# Editing a helical minibinder against a mycobacterial guanylate cyclase domain

The surface covered by this binder combined a hydrophobic patch of beta strands, exposed backbone at helix ends and in loops, and several arginines. It belonged to a guanylate cyclase domain-containing protein from Mycobacteriaceae, which the 74-residue minibinder engaged mainly through its second and third helices. All structures and binding outcomes here were computed, and none was measured.

Target sequence: MSTPCAADDFDHEDTRLVVVFADMAGFTTYTETYGDHQAAQLATSFAGIATSVLGPSDEVIKTLGDAVMVTSGSASAATEYLRRLRGATARIPGFPLLRAAMSEGQLVKRGGDVFGATVNTAARLVAAAGPGQVIADRAAISGVGNVEDIALTPLGFLPLRNIDSPVEAFLVELDPR

Starting binder: MTKEEIKEEAREIAEKYKKEGEYEKAIIVLSAFFNLYISDEKYEKAWDLFYEGNNYYFEDKIEEFIEIFEKFLE

Modelled complex:
Amino acid sequence: MSTPCAADDFDHEDTRLVVVFADMAGFTTYTETYGDHQAAQLATSFAGIATSVLGPSDEVIKTLGDAVMVTSGSASAATEYLRRLRGATARIPGFPLLRAAMSEGQLVKRGGDVFGATVNTAARLVAAAGPGQVIADRAAISGVGNVEDIALTPLGFLPLRNIDSPVEAFLVELDPR
Amino acid sequence: MTKEEIKEEAREIAEKYKKEGEYEKAIIVLSAFFNLYISDEKYEKAWDLFYEGNNYYFEDKIEEFIEIFEKFLE
């Protein structure tokens, strides 16, 4: 039986995963309004919540101030993760709306981090999302067909900063009532 | 593209989606378009300014979105 410390590059080095980015909308303004200490507390709370709602195939890869990067074993798992994350933050009075994105693809896992074009795509997609929105690429939405209460709206091919080809993207409505 | 060409293209995108009544899609497409020409730091600030005034409703806000983001063109 291997330990995590002894095998940083074992069977996760080249794998297909869904990269999820989620961040708090309006965090820069929050920081300017309430100061660095309050912003750090909010960021710490968000990271804790993001960890608290992990499912069996979900992993927090890192936190980036107002953002978290998560990988999930499937598009369905990533979608359910986002549903749980949004639900958990929505129950906290005054918690910011989240922006999120999902991209599916081949990744290299090494040293507790992930690398690959899929990471860059997910980062650019979340940047295009407005408060409360989830955006996904074609690959990620191919696997959500078994997840109930989802509506998909085609956005066409989005030209994304530092991404060579336009990305076919979709607005994902979780619980579209 | 020059700054003026970027502004003109943004308005062409806006007119296309306004005619189709697809305001939410317009904002997403415009945001991706502007990020091609606005640095990430300034882009996030532009988003924060827009969100502060418009946090749940994008209909009829396309022009305001463009006006805010144009100020950050480099």
């Amino acid at each position: 039986m291997s330990t995590p410390c002894a095998a940083d590059d074992f069977d996760h080095e080249d794998t297909r995963l869904v990269v999820v980015f989620a961040d708090m909308a309006g965090f820069t303004t929050y920081t300017e309004t309430y100061g660095d200490h309050q912003a750090a507390q909010l960021a710490t709370s968000f990271a804790g919540i993001a960890t608290s709602v992990l499912g069996p195939s979900d992993e927090v890869i890192k936190t980036l101030g107002d953002a978290v990067m998560v990988t999930s074993g499937s598009a369905s798992a990533a979608t359910e993760y986002l549903r749980r994350l949004r639900g958990a933050t929505a129950r906290i009075p005054g918690f910011p709306l989240l922006r999120a994105a999902m991209s599916e693809g081949q990744l290299v896992k090494r040293g507790g981090d992930v690398f690959g074009a899929t990471v860059n795509t997910a980062a650019r997609l979340v940047a295009a999302a407005g408060p409360g929105q989830v955006i996904a690429d074609r690959a990620a939405i191919s696997g959500v067909g078994n997840v109930e209460d989802i509506a998909l709206t085609p956005l066409g091919f989005l030209p994304l900063r530092n991404i060579d080809s336009p990305v076919e993207a979709f607005l994902v409505e979780l619980d579209p009532r | 593209m020059t700054k003026e060409e970027i502004k003109e293209e943004a308005r062409e995108i806006a007119e296309k989606y306004k005619k189709e009544g697809e305001y939410e899609k317009a904002i997403i497409v415009l945001s991706a378009f502007f990020n091609l020409y606005i640095s990430d730091e300034k882009y996030e600030k532009a988003w924060d300014l827009f969100y502060e005034g418009n946090n749940y409703y994008f209909e009829d806000k396309i022009e305001e979105f463009i006006e805010i983001f144009e100020k950050f063109l480099e």

Each variant was made from the parent sequence, the best design up to that point, and its edits were carried forward only where stated.

## D48E

Binder Asp48, in helix 3, rested on target Gly26 and hydrogen-bonded to Thr28 and Thr29 at the start of a target helix. Lengthening it to glutamate was predicted to be tolerated, with no clear gain. Glu48 also reached the backbone of target Phe27, but either acid could apparently satisfy this helix end, where backbone amides offer hydrogen bonds.

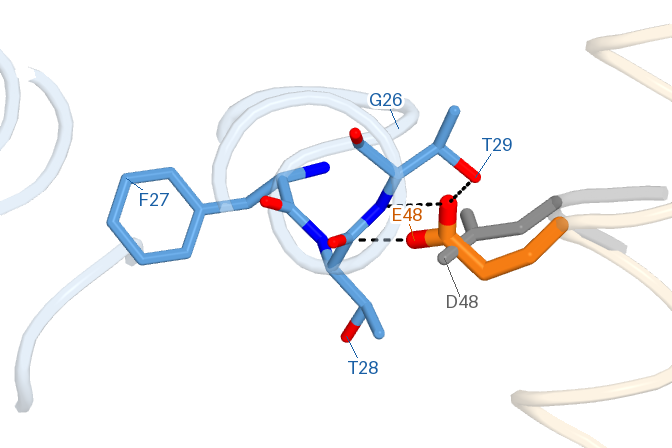
D48E beside target Gly26 to Thr29, with the old side chain gray, the new one orange and target residues blue. Only one of the repeated predictions is pictured each time, with dashes for its possible hydrogen bonds; only those that persist from model to model count as bonds in the text.

## L36S+Y37K

In binder helix 2, Leu36 lay against target Pro159, Leu160 and Arg161, while Tyr37 grazed that arginine. The variant with serine and lysine was predicted to bind more weakly. Both new residues made only marginal contact, and binder Trp47 lost its hydrogen bond to target Ala127. Serine may have been too short to engage the loop, although neither edit was tested alone.

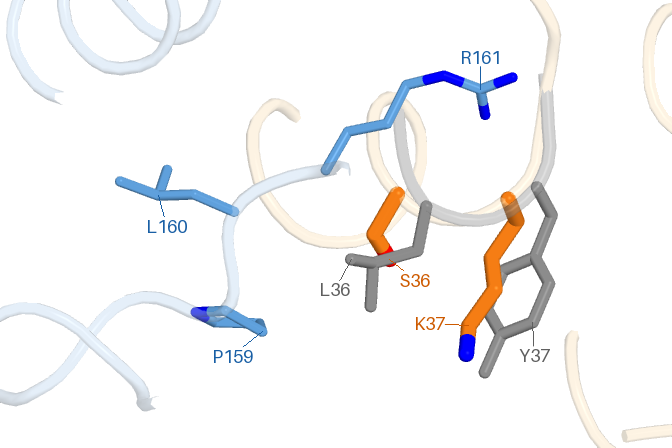
L36S+Y37K with target Pro159, Leu160 and Arg161.

## L36N

Binder Leu36, on the same target loop, was next changed to asparagine. This variant came out ahead in the prediction and became the parent sequence. Asn36 stayed against target Arg161 and hydrogen-bonded to the backbone of target Pro159, suggesting that an amide suited the exposed loop backbone better than a hydrocarbon did.

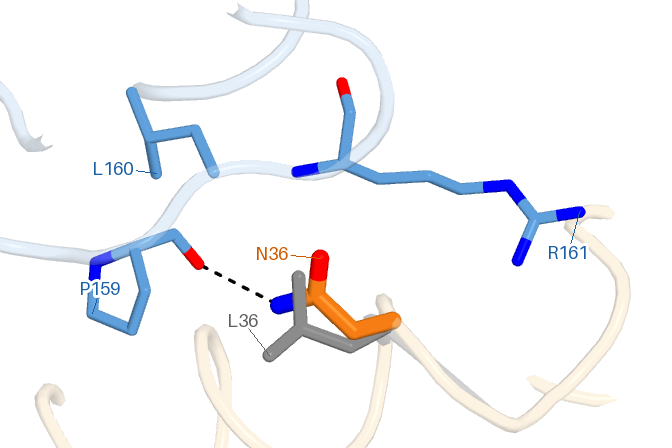
L36N with target Pro159, Leu160 and Arg161.

## I38L+Y51R

Binder Ile38, in a loop, brushed target Arg161, and Tyr51 in helix 3 leaned on target Ala25 and Pro131. Substituting leucine and arginine was expected to reduce affinity greatly. Leu38 gained a backbone hydrogen bond to target Arg161, but Arg51 kept only the proline contact, and binder Asn35 lost its bond to target Arg124. Losing the aromatic ring was a plausible cause, though the pairing left this unresolved.

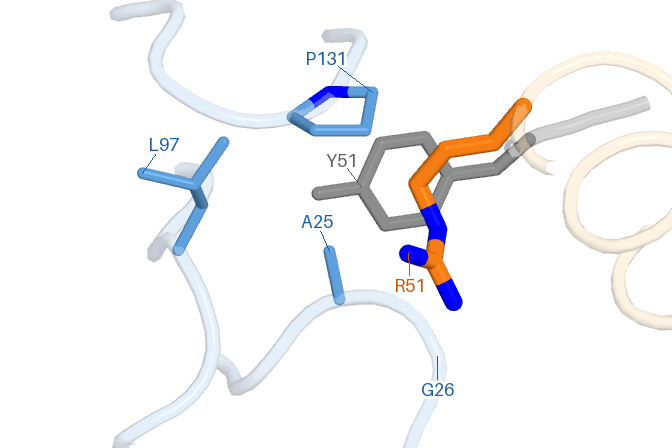
Y51R with target Ala25, Gly26, Leu97 and Pro131.

## E24H+E44K

Binder Glu24, in helix 2, hydrogen-bonded to target Gln133 and touched Leu171, while Glu44 in helix 3 formed a salt bridge with target Arg99. With histidine and lysine there, the design was far inferior by the score. His24 scarcely reached the glutamine, and Lys44 paired with target Asp66 instead. The new salt bridge apparently could not replace what the glutamates had supplied.

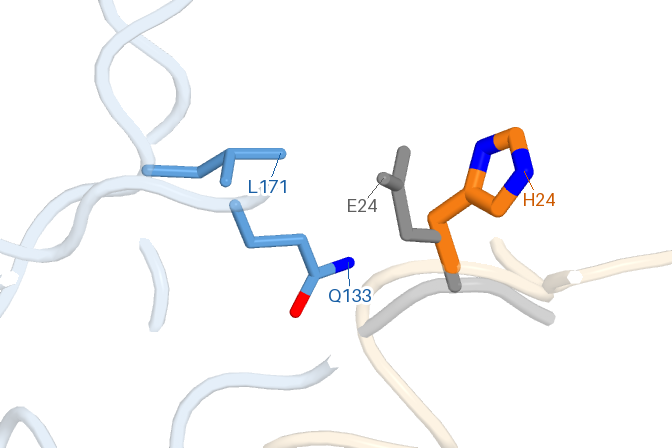
E24H with target Gln133 and Leu171.

## D48Y

Tyrosine replaced binder Asp48, the acid bonded to target Thr28 and Thr29. The edit was predicted to be damaging. Tyr48 lay against target Thr29 without those hydrogen bonds, probably because a bulky ring could not cap the helix as a carboxylate did.

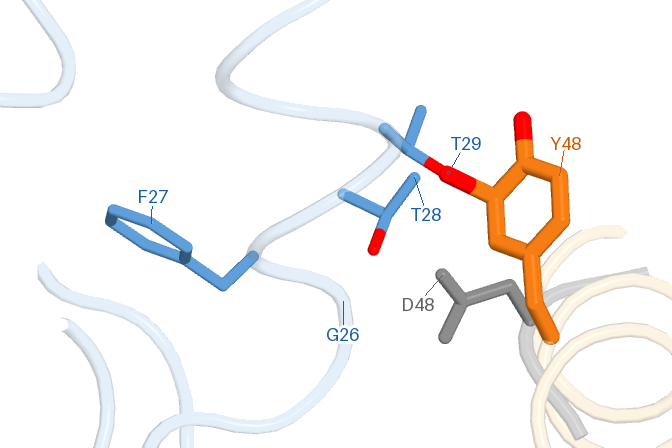
D48Y with target Gly26, Phe27, Thr28 and Thr29.

## Y17I+Y43R

Binder Tyr17, in helix 1, only skimmed target Leu155, whereas Tyr43 in helix 3 sat on target Ala127 and bonded to its backbone. The isoleucine and arginine variant came out behind in the prediction. Ile17 had no lasting contact, and Arg43 kept the packing without the hydrogen bond. That loss may have mattered, but contacts also shifted at binder Lys25, Asn35 and Tyr51.

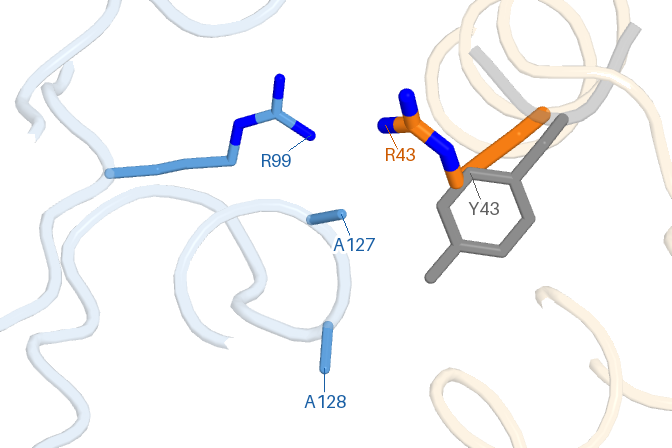
Y43R with target Arg99, Ala127 and Ala128.

## I38V

Binder Ile38, at the fringe of target Arg161, was shortened to valine. Predicted affinity was essentially unchanged. Valine made the same glancing contact, so the missing carbon probably contributed little.

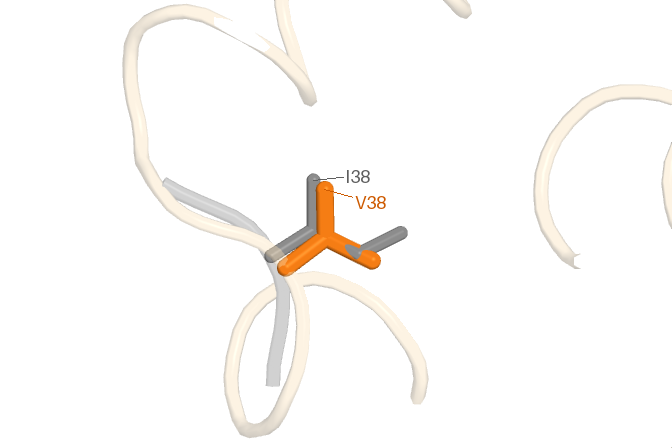
I38V, with no target residue near enough to be drawn.

## K25F+N36E

Binder Lys25, in helix 2, lay along target Thr153 and Leu155 and bonded to the Pro154 backbone, while binder Asn36 held the backbone of target Pro159. Changing them to phenylalanine and glutamate was predicted to be severely damaging. The binder could not be placed reliably, so there were no new contacts to interpret. Both edits removed side-chain hydrogen-bond donors, which may explain the result.

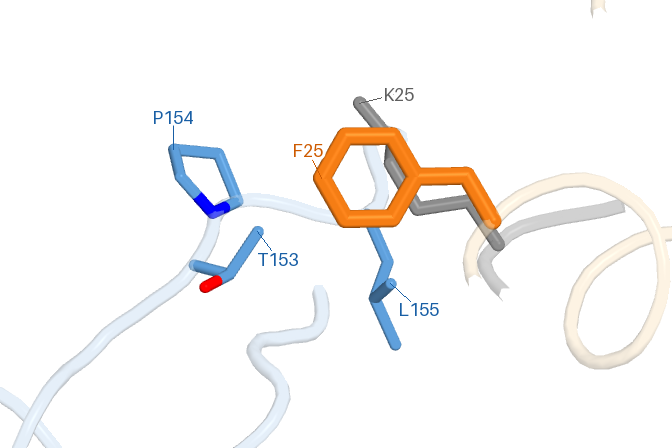
K25F with target Thr153, Pro154 and Leu155.

## D40E

Binder Asp40, in helix 3, formed a salt bridge with target Arg124. Extending it to glutamate was expected to reduce affinity. The bridge survived, but binder Asn35 lost its hydrogen bond to the same arginine, and binder Ser31 no longer packed against target Ala128. The extra length seemed to disturb its neighbors even with the charge conserved.

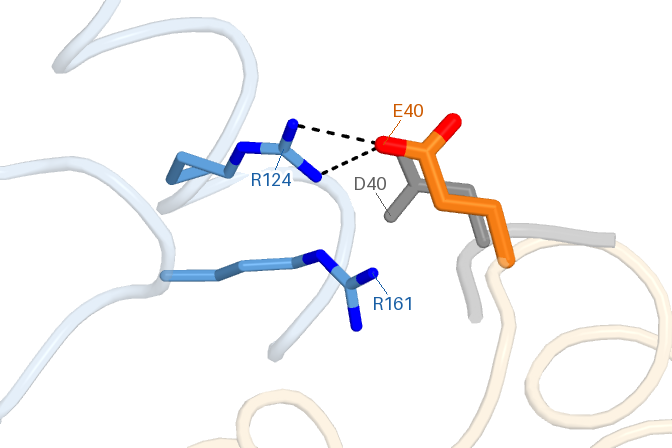
D40E with target Arg124 and Arg161.

## V29I+Y57M

Binder Val29, in helix 2, lightly touched target Leu155 and Leu158, and the binder's loop residue Tyr57 hydrogen-bonded to target Gln133. The isoleucine and methionine variant came out about level in the prediction. Ile29 remained peripheral and Met57 made no stable contact, suggesting that the tyrosine's bond was dispensable here.

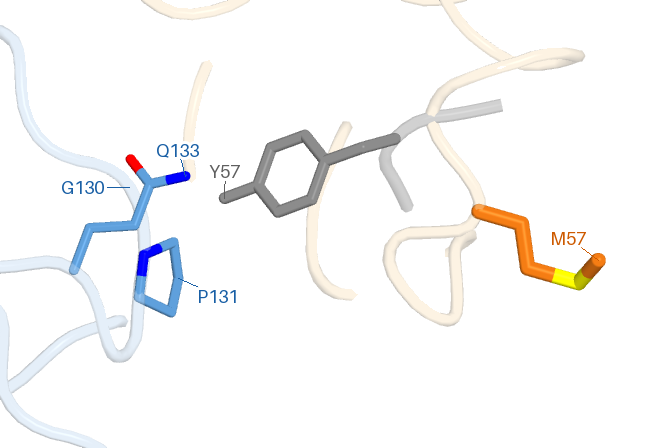
Y57M with target Gly130, Pro131 and Gln133.

## Y43F

This edit removed the hydroxyl from binder Tyr43, which had bonded to the backbone of target Ala127. The variant was predicted to bind more weakly. Phe43 hardly met the alanine, and binder Asn35 lost its packing against target Arg161. Together with the earlier arginine variant, this pointed to the hydroxyl's hydrogen bond as the useful feature.

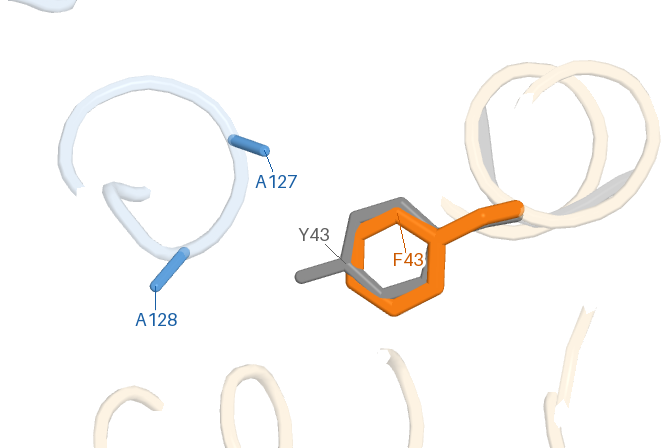
Y43F with target Ala127 and Ala128.

## D40S+D48Y

Serine replaced binder Asp40, the partner of target Arg124, and tyrosine replaced binder Asp48, the partner of target Thr28 and Thr29. The pair fell far behind in the prediction. No dependable binding arrangement emerged. D48Y alone had cost less, so removing another acidic anchor probably compounded the harm.

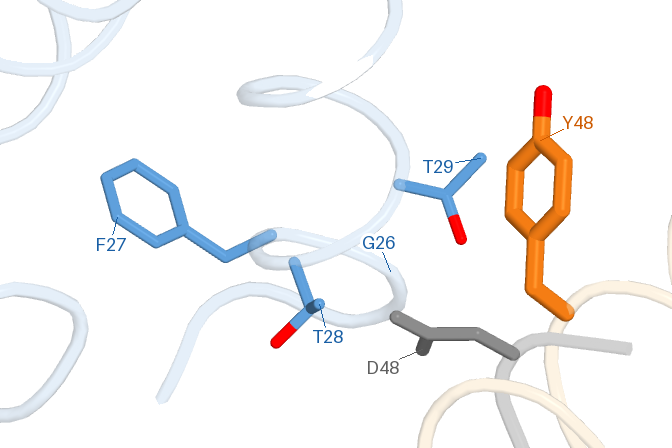
D48Y, from the paired variant, with target Gly26 to Thr29.

## W47K

Binder Trp47, in helix 3, covered target Ala129, Gly130 and Pro131 and bonded to the Ala127 backbone. Lysine there was expected to enhance affinity, and W47K joined L36N in the parent sequence. Lys47 hydrogen-bonded to the backbone of target Ala127, Ala128 and Ala129. Carbonyls exposed where a helix ends suit an ammonium group, which likely outweighed the nearby positive charge of target Arg99 and the loss of binder Ser31's bond to target Ala128.

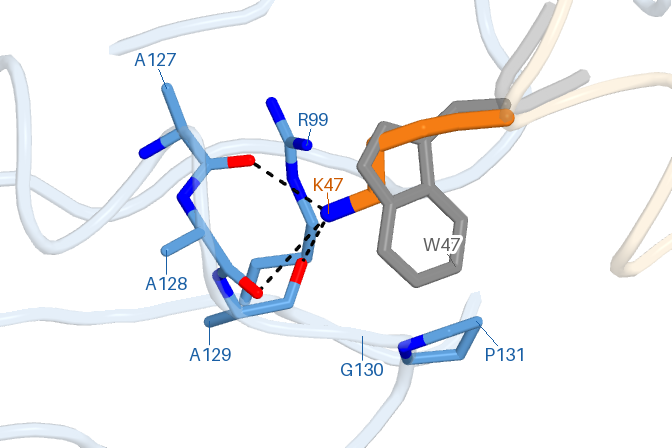
W47K with target Arg99 and Ala127 to Pro131.

## D40Y

Binder Asp40, which bridged target Arg124 and Arg161 in this parent sequence, became tyrosine. The variant was inferior by the score. Tyr40 found no consistent partner, and binder Asn35 and Asn36 lost hydrogen bonds to those arginines. The short acid may have helped position the arginines for its neighbors.

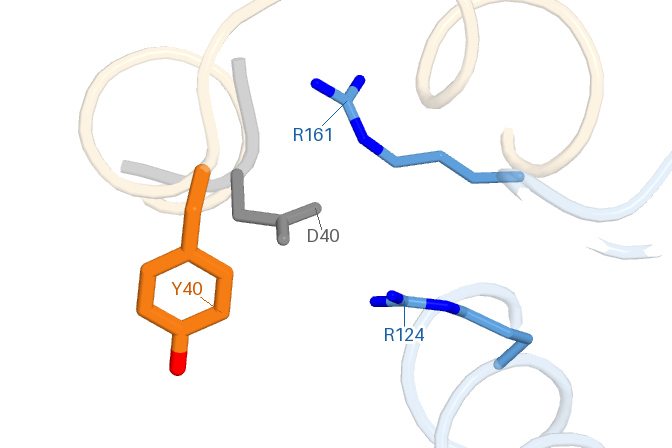
D40Y with target Arg124 and Arg161.

## K25W

Tryptophan replaced binder Lys25, which bonded to the backbone of target Pro154 and lay on Leu155. This variant was predicted to bind far more weakly. Its position on the target was uncertain, so contacts could not explain the drop. As with the phenylalanine variant, a rigid ring may have fitted poorly where a slender, charged chain had reached the backbone.

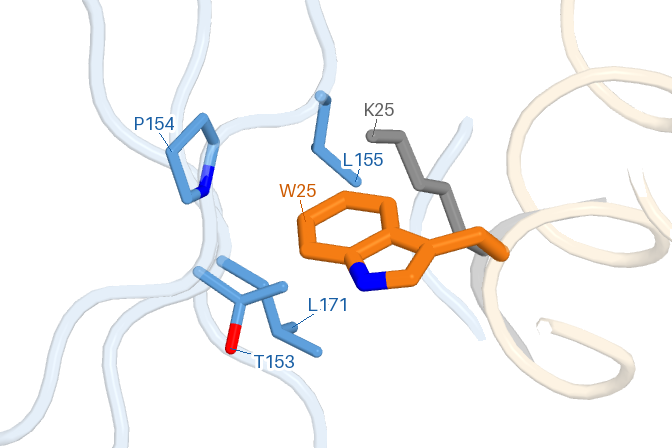
K25W, laid onto the earlier design's pose, with target Thr153, Pro154, Leu155 and Leu171.

## D48E+F58S

Binder Asp48 now bonded only to target Thr29, and the binder's loop residue Phe58 grazed target Gln133. Changing them to glutamate and serine was predicted to be advantageous, and both edits were kept. Glu48 bonded to the backbone of target Phe27, Thr28 and Thr29, Ser58 had no persistent contact, and binder Tyr57 regained its bond to target Gln133. The longer acid may have restored the helix cap, but D48E alone had been neutral in the starting design, so neither edit could take sole credit.

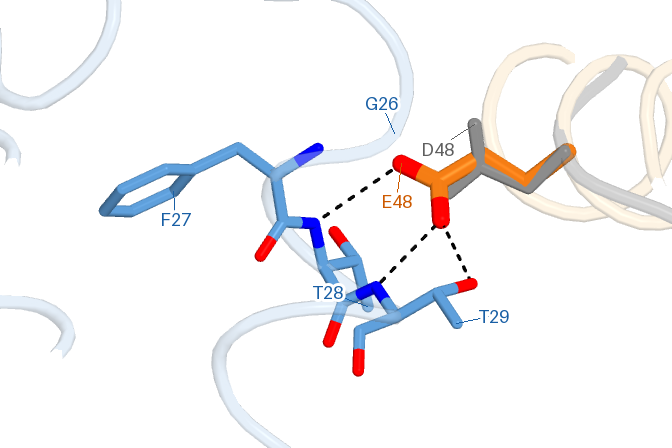
D48E, from the paired variant, with target Gly26 to Thr29.

## The design with L36N+W47K+D48E+F58S

The best design overall carried these four edits. It was far superior to the start by the score, and its interface was predicted with confidence.

Final binder: MTKEEIKEEAREIAEKYKKEGEYEKAIIVLSAFFNNYISDEKYEKAKELFYEGNNYYSEDKIEEFIEIFEKFLE

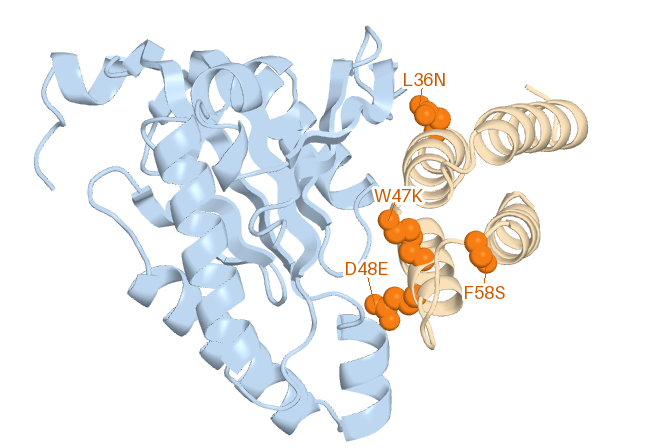
The whole final complex, with the target pale blue, the binder pale orange and side chains that differ from the start as orange spheres.

## What this target wants from a binder

The predictions favored polar side chains matched to exposed target backbone. On the binder, that meant lysine at 25 for target Pro154, asparagine at 36 for target Pro159, tyrosine at 43 and lysine at 47 for the helix end around target Ala127, and an acid at 48 for the helix start at target Phe27 to Thr29.

They also favored aspartate over glutamate or tyrosine at binder position 40, facing target Arg124. Binder Glu24, Glu44 and Tyr51 appeared worth keeping, though only paired edits tested them. Binder Ile28 covered the hydrophobic patch at target Leu155 and Leu171 but was never varied, while binder positions 29, 38 and 57 showed some tolerance.

The changes to avoid, by these predictions, were aromatic rings at binder positions 25, 40 and 48, loss of the hydroxyl at 43, and removal of the acids facing the target's arginines.